# Side-chain substitutions in a nanobody against a Jannaschia DUF4387 protein

The starting design is a 117-residue nanobody modelled against a DUF4387 domain-containing protein from Jannaschia. All structures and binding changes here come from computation, not from experiments.

Target: MSELGQIVERIRSKNAGPFWITIDIFCNADGYERVVVIPTEVFAERLRASGLKRFDLPELNVVKISLPRPQIQGSARDRDMHGAALANVLTGMPVL

Starting design: QVQLQESGGGLVQPGGSLRLSCAASGSSRSIGYAGWYRQAPGKQREPVAISLPEGRTLYAEPVKGRFTISRDNAQNKVYLQMNSLKPEDTAVYYCWLKLPGSTRSSWGQGTQVTVSS

Modelled complex:
């Protein structure tokens, strides 16, 4: 069983305005076929998130996941670390 | 819209075999990506076996050598042969399809597989 981070080129999280976090999963062609078969519900369960939006960008070999920013008490650094933690949770996700 | 109908689940003793079938209807296109997922009570849904459009197959480690996914593109059917079944294989099994060029996938309603003495 491979982990997502082992089969993709990069996982990047960023703020998408004040209300959304976007996670980009950058793949090569083989990795994309293994990631695109992961259902949105499986991503949502792994991230413990609701309201996920998903975009498959086959021309770029990218799967993009957007989720509402959780309400975070604390500094802007705490929000940035939360986004990084979500990307790390996906990195360890088991993948066939 | 693609509709999926699973069959073949049931109660079986450890060491037994079952063959799951999934019939896809409502599309004139080939299946594309096809697979089986399972969910045991209190656990997250997990992949079991995936068939890629080019014929390559992927299996979860606990089922390698025991389960075989296959497909019949002419009849739009997907199968999961499950041999040497163990109590740990007890779950609801879901058929899953993703058509070529589609960003959405389709799920069956699931079929119960119970492996018990």
């Amino acid at each position: 069983m491979s982990e997502l981070g082992q089969i993709v080129e990069r996982i990047r999280s960023k703020n998408a305005g004040p209300f959304w976090i976007t996670i980009d999963i950058f793949c090569n062609a083989d990795g994309y076929e293994r990631v695109v078969v992961i259902p949105t519900e499986v991503f949502a369960e792994r991230l413990r998130a609701s309201g996920l939006k998903r975009f498959d960008l086959p021309e770029l070999n990218v799967v993009k996941i957007s989720l509402p920013r959780p309400q975070i008490q604390g500094s802007a650094r705490d929000r940035d670390m939360h986004g990084a933690a979500l990307a790390n949770v996906l990195t360890g996700m088991p993948v066939l | 819209q693609v509709q999926l109908q699973e069959s073949g689940g049931g109660l079986v003793q450890p060491g037994g075999s079952l063959r799951l079938s999934c019939a896809a209807s409502g599309s004139s296109r080939s299946i594309g990506y096809a697979g089986w997922y399972r969910q045991a009570p209190g656990k997250q849904r997990e992949p079991v076996a995936i068939s890629l459009p080019e014929g390559r197959t992927l299996y979860a480690e606990p089922v390698k050598g025991r389960f075989t996914i296959s497909r019949d593109n002419a009849q739009n059917k997907v199968y999961l042969q499950m041999n040497s079944l163990k109590p740990e294989d007890t779950a609801v099994y879901y058929c899953w399809l993703k058509l070529p060029g589609s960003t959405r996938s389709s799920w069956g309603q699931g079929t119960q597989v119970t492996v018990s003495s």

Numbering runs sequentially along each chain rather than following an antibody scheme. The nanobody's Y33, Y37, I50, W96 and W107 gather around a greasy stretch of the target that includes V37, P39 and V42. Its P47 and L58 meet the target's last residue, L96, while its R56 and K98 form salt bridges with target aspartates.

Each trial is compared with the working design, the best one so far. Substitutions are always in the nanobody.

## Trial 1: S105A

S105, in CDR3, has no consistent contact with the target. Is binding lost with S105A?

Prediction: No, it's gained, and S105A joins the working design.

The alanine rests against target P39, whose nonpolar ring probably suits a methyl better than a hydroxyl. Contacts shift elsewhere too, including a new hydrogen bond from nanobody Q44 to target R46.

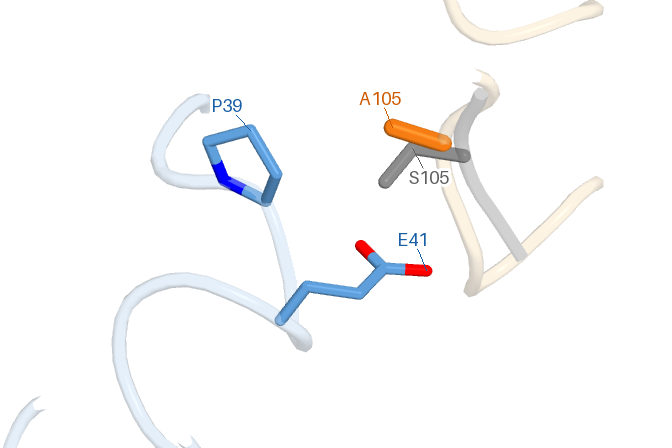
S105A near target P39 and E41, with the old binder overlaid on the new pose (old side chain gray, new orange, target residues blue). In every panel, a dashed line is a polar contact in that particular model; a bond that most other predictions lack is treated as absent in the text.

## Trial 2: I50L/R104K

I50, in CDR2, leans on target L96, while R104, in CDR3, grazes target T40, E41 and L52. Does I50L/R104K enhance affinity over the working design?

Prediction: No, affinity is comparable, so neither is kept.

The leucine meets target V37 instead, and the lysine skims target E41. Both substitutions conserve their chemistry, which may explain the tolerance.

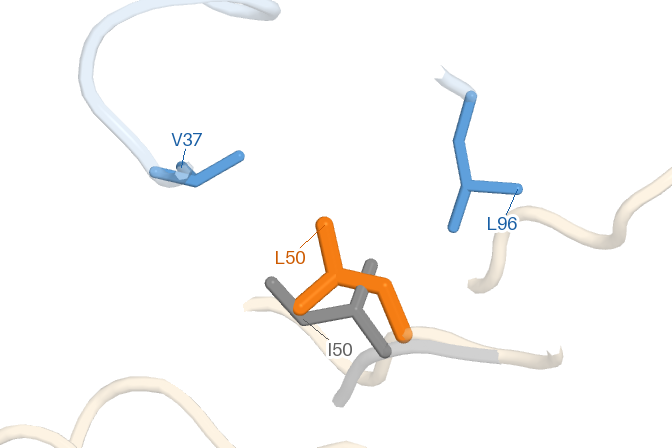
I50L with target V37 and L96.

## Trial 3: Y33W/W96F

Y33, in CDR1, contacts target V37, and W96, in CDR3, contacts target P39. Up, down or flat: how does Y33W/W96F affect binding?

Prediction: Flat. The working design stands.

Each new ring keeps the old partner, apparently covering these nonpolar residues about as well.

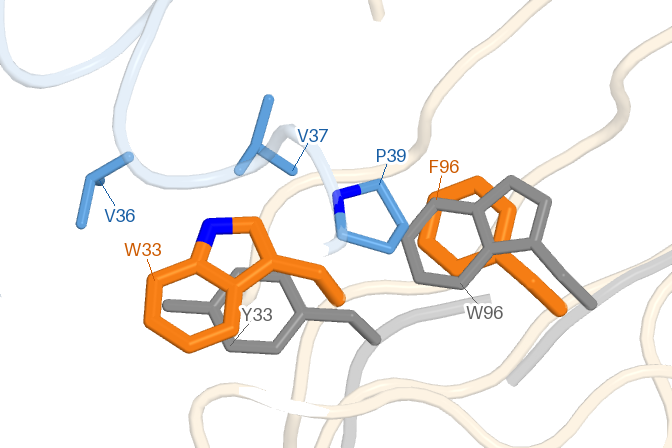
Y33W and W96F with target V36, V37 and P39.

## Trial 4: R56Y

In the working design, R56 of CDR2 forms a salt bridge with target E33. Is binding lost with R56Y?

Prediction: Yes, binding declines.

The variant cannot be placed reliably, so its contacts are unknown. Tyrosine has no positive charge to offer the glutamate, a plausible cause.

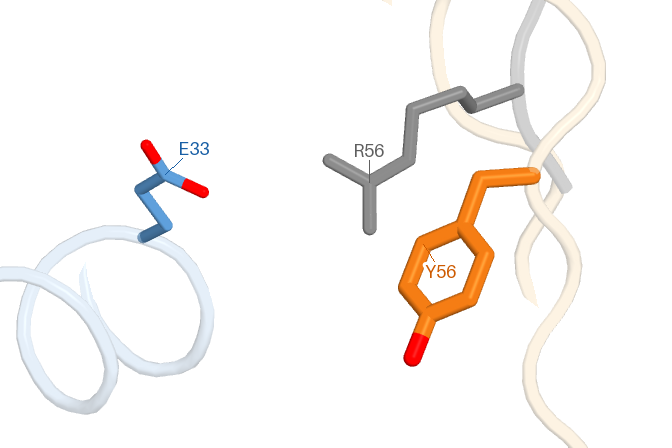
R56Y with target E33.

## Trial 5: T103S/A105K

The backbone of T103, in CDR3, hydrogen-bonds to target T40, and A105 sits against target P39. Does T103S/A105K enhance affinity?

Prediction: No, affinity is diminished.

The modelled pose is uncertain. A long, charged lysine may fit poorly beside the proline, but this pair cannot separate the two effects.

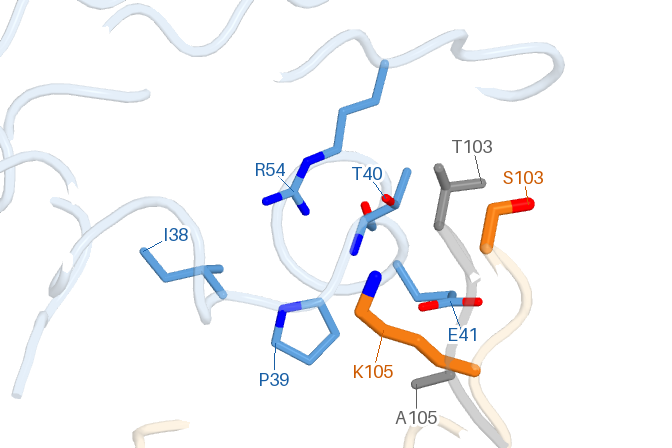
T103S/A105K overlaid on the earlier pose, with target I38 through E41 and R54.

## Trial 6: R104T/A105Y

R104 brushes target T40, E41 and L52, next to A105 on target P39. Does R104T/A105Y send binding up, down or leave it flat?

Prediction: Down.

The tyrosine keeps the proline contact and hydrogen-bonds to the backbone of target V36, while the threonine finds no lasting partner. Either added bulk at 105 or lost reach at 104 could be responsible.

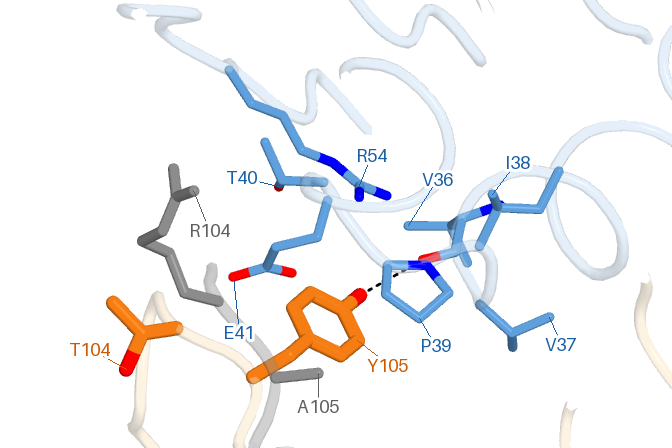
R104T/A105Y with target V36 through E41 and R54.

## Trial 7: R56M

R56 pairs with target E33. Is binding lost with R56M?

Prediction: Yes, binding declines sharply.

No dependable pose emerges. Methionine is long and flexible like arginine but neutral, suggesting that length cannot stand in for charge.

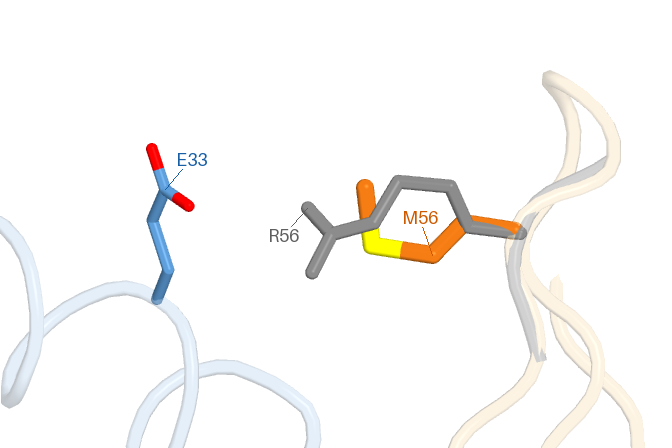
R56M overlaid on the earlier pose, with target E33.

## Trial 8: Y59L/R104W

Y59, in CDR2, lies at the fringe of target L96, and R104 only skims target T40, E41 and L52. Does Y59L/R104W enhance affinity?

Prediction: Yes, greatly. Both substitutions enter the working design.

The tryptophan lies against target T40, E41, A44 and L52, while the leucine stays peripheral. Nanobody E46 also gains contacts with target M1 and P94, and A105 leaves target P39. A broad ring covering this patch is the likely explanation, though the pair alone cannot establish that.

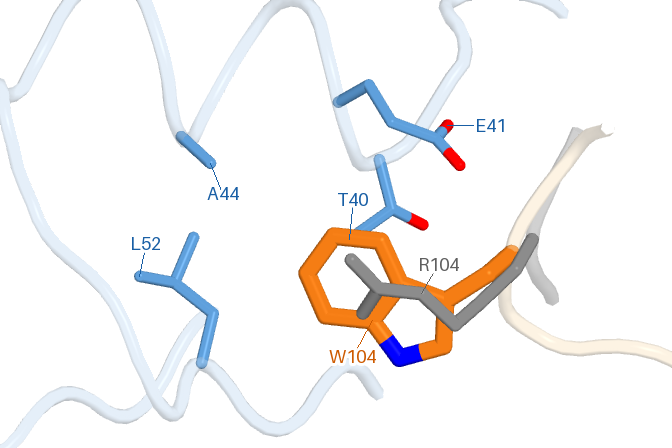
R104W with target T40, E41, A44 and L52.

## Trial 9: A105K

A105 now hydrogen-bonds through its backbone to target E41. Up, down or flat with A105K?

Prediction: Down, by a wide margin.

The lysine has no stable partner. Nanobody W104 picks up target V37, I38 and P39, while the framework's Q44 and E46 lose target P94. The longer side chain seems to push the nanobody into a different fit.

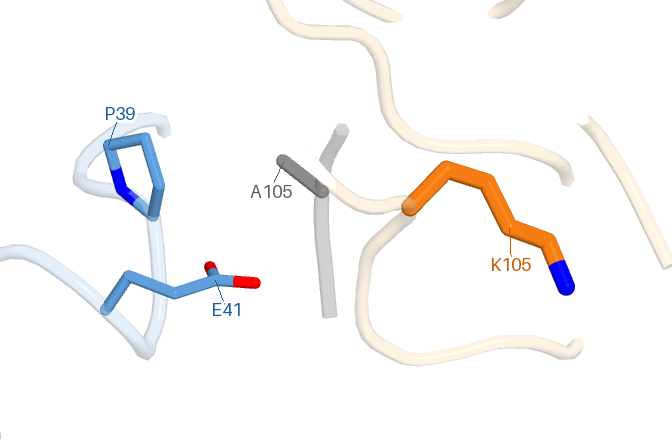
A105K with target P39 and E41.

## Trial 10: L59I

L59 makes only glancing contact with target L96. Is binding lost with L59I?

Prediction: No, it's preserved, and the working design keeps leucine.

Isoleucine is equally peripheral, so moving the branch point probably changes little.

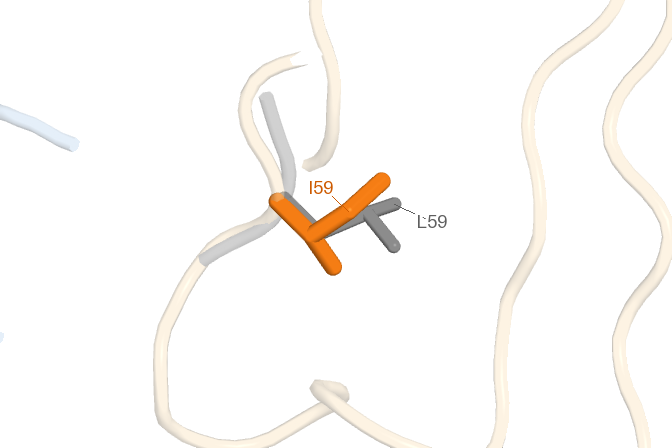
L59I, with no target residue close enough to draw.

## Trial 11: A105F

A105 holds its backbone hydrogen bond to target E41. Does A105F enhance affinity?

Prediction: No, affinity is greatly diminished.

The phenylalanine reaches target V37, I38, P39 and R54, but the backbone bond disappears, as do the contacts of nanobody Q44 and E46 with target P94. A charged side chain and a greasy one now give similar results, pointing to size as the problem.

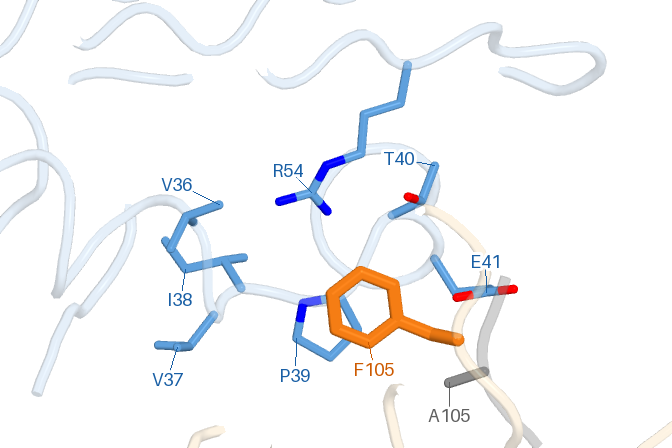
A105F with target V36 through E41 and R54.

## Trial 12: W104K

W104 covers target T40, E41, A44 and L52. Does W104K move binding up, down or not at all?

Prediction: Down, steeply.

The lysine merely brushes target E41, and framework contacts with target M1 and P94 are lost. This isolates the tryptophan's importance: the patch appears to reward broad coverage over a positive charge, despite its glutamate.

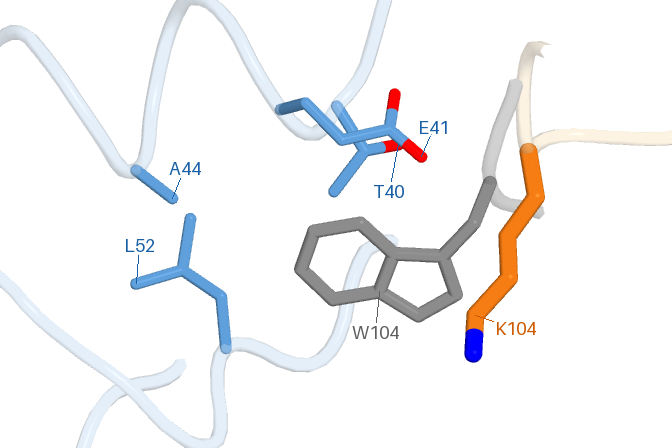
W104K with target T40, E41, A44 and L52.

## Trial 13: L59F

L59 sits at the edge of the interface near target L96. Is binding lost with L59F?

Prediction: Yes, binding declines.

The phenylalanine remains just as marginal, and nanobody L52 gains a contact with target V37. These contacts don't explain the decline.

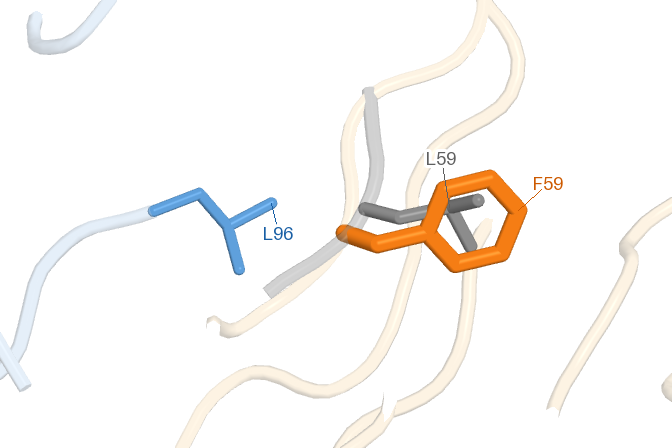
L59F with target L96.

## Trial 14: Y33L

Y33 rests on target V37. Does Y33L enhance affinity?

Prediction: Yes, affinity is enhanced, and Y33L is carried forward.

Leucine keeps the same partner, so the contacts offer no clear explanation. A compact aliphatic side chain may simply nest against valine better than an aromatic ring does.

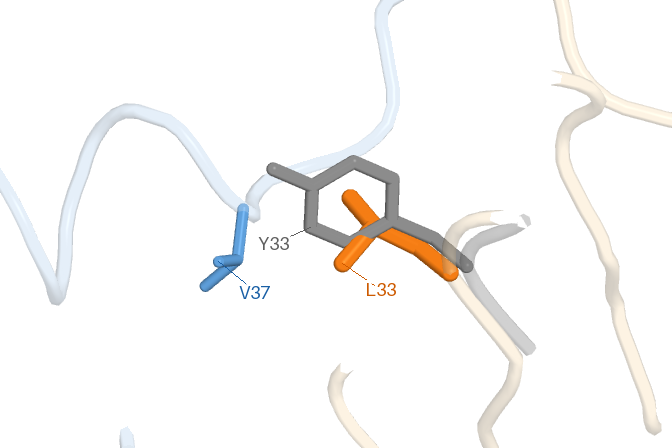
Y33L with target V37.

## Trial 15: R56G

R56 still makes its salt bridge to target E33. Up, down or flat with R56G?

Prediction: Down.

Glycine makes no lasting contact, and nanobody P62 loses target M1. Small and large neutral replacements both fare worse, consistent with the charge pair mattering.

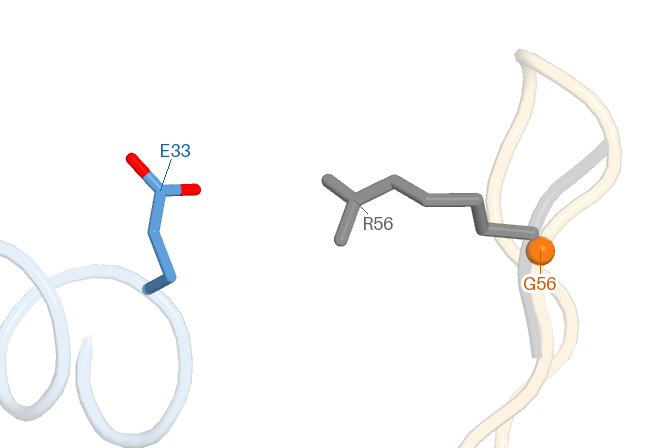
R56G with target E33.

## Trial 16: L58I

L58, in CDR2, now only grazes target L96. Is binding lost with L58I?

Prediction: No, it's preserved. The working design is unchanged.

Isoleucine makes fuller contact with target L96, but that seems to add little.

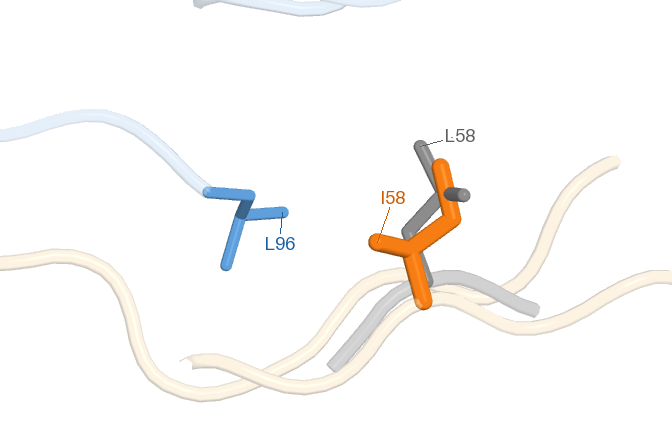
L58I with target L96.

## Trial 17: L58S

L58 again starts in light contact with target L96. Does L58S enhance affinity?

Prediction: No, affinity is comparable, and leucine stays.

Serine also just skims that residue. If a small polar side chain does as well as a greasy one, this position probably contributes little.

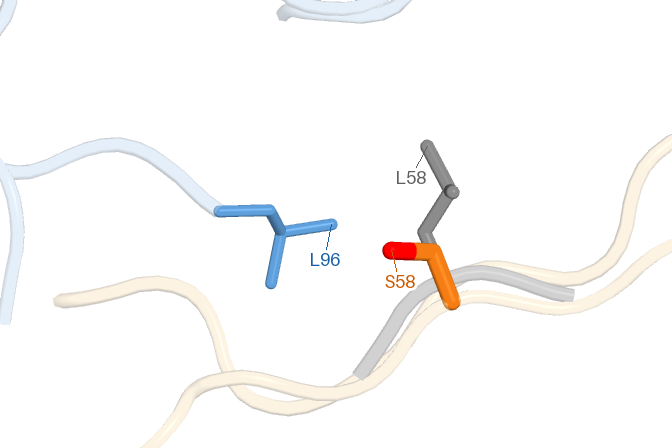
L58S with target L96.

## Trial 18: R56Q/W104K

R56 pairs with target E33, and W104 spans target T40, E41, A44 and L52. Up, down or flat with R56Q/W104K?

Prediction: Far down.

The variant has no trustworthy pose. W104K was already costly alone, so glutamine's share is unknown, although it cannot form the salt bridge.

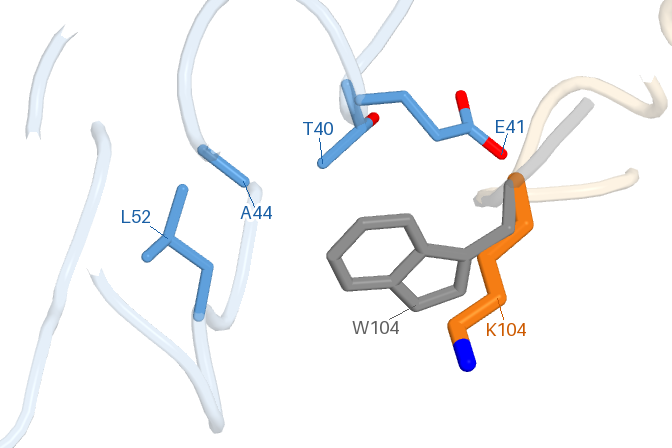
W104K overlaid on the earlier pose, with target T40, E41, A44 and L52.

## Trial 19: L33Y/A105N

L33 contacts target V37, and the backbone of A105 bonds to target E41. Is binding lost with L33Y/A105N?

Prediction: Yes, binding declines sharply.

The tyrosine meets target V36 and V37, while the asparagine only brushes target P39, T40 and E41. Nanobody Q44 loses its bond to target R46, and nanobody E54 approaches the like-charged target E33. Undoing Y33L and enlarging position 105 may both contribute.

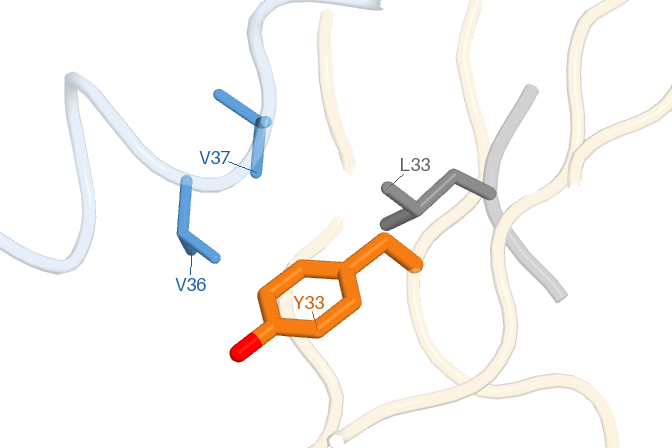
L33Y with target V36 and V37.

## The final design

The best design overall carries Y33L/Y59L/R104W/S105A. It is predicted to bind far better than the start, with a confidently modelled interface.

Final design: QVQLQESGGGLVQPGGSLRLSCAASGSSRSIGLAGWYRQAPGKQREPVAISLPEGRTLLAEPVKGRFTISRDNAQNKVYLQMNSLKPEDTAVYYCWLKLPGSTWASWGQGTQVTVSS

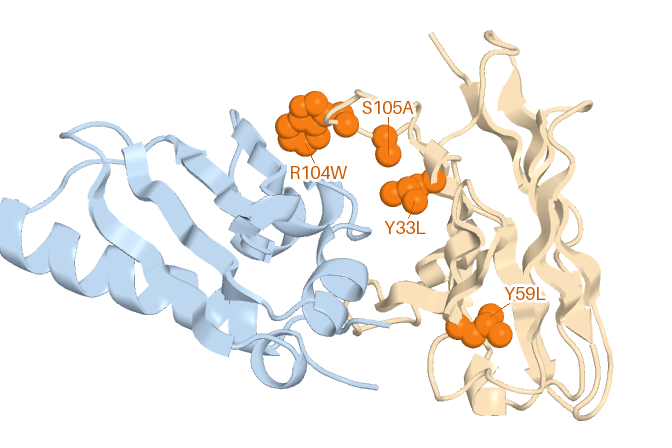
The final complex, target in pale blue and nanobody in pale orange, with side chains that differ from the start as orange spheres.

## What this target wants

The predictions favor a broad aromatic side chain at nanobody position 104, where tryptophan covers target T40, E41, A44 and L52. Next door, they favor alanine at 105, whose backbone bonds to target E41. They also favor arginine at 56, paired with target E33, and leucine over tyrosine at 33, against target V37.

The framework supplies much of the remaining modelled interface, though it goes untested here. Nanobody Y37 and W107 cover target P39 and V42, Q44 and R45 make polar links to target R46 and E45, and P47 lies along the target's C-terminal tail.

Position 58 appears tolerant, and 59 accepts leucine or isoleucine. The predictions argue against anything larger than alanine at 105, a neutral residue at 56, lysine in place of tryptophan at 104, and phenylalanine at 59.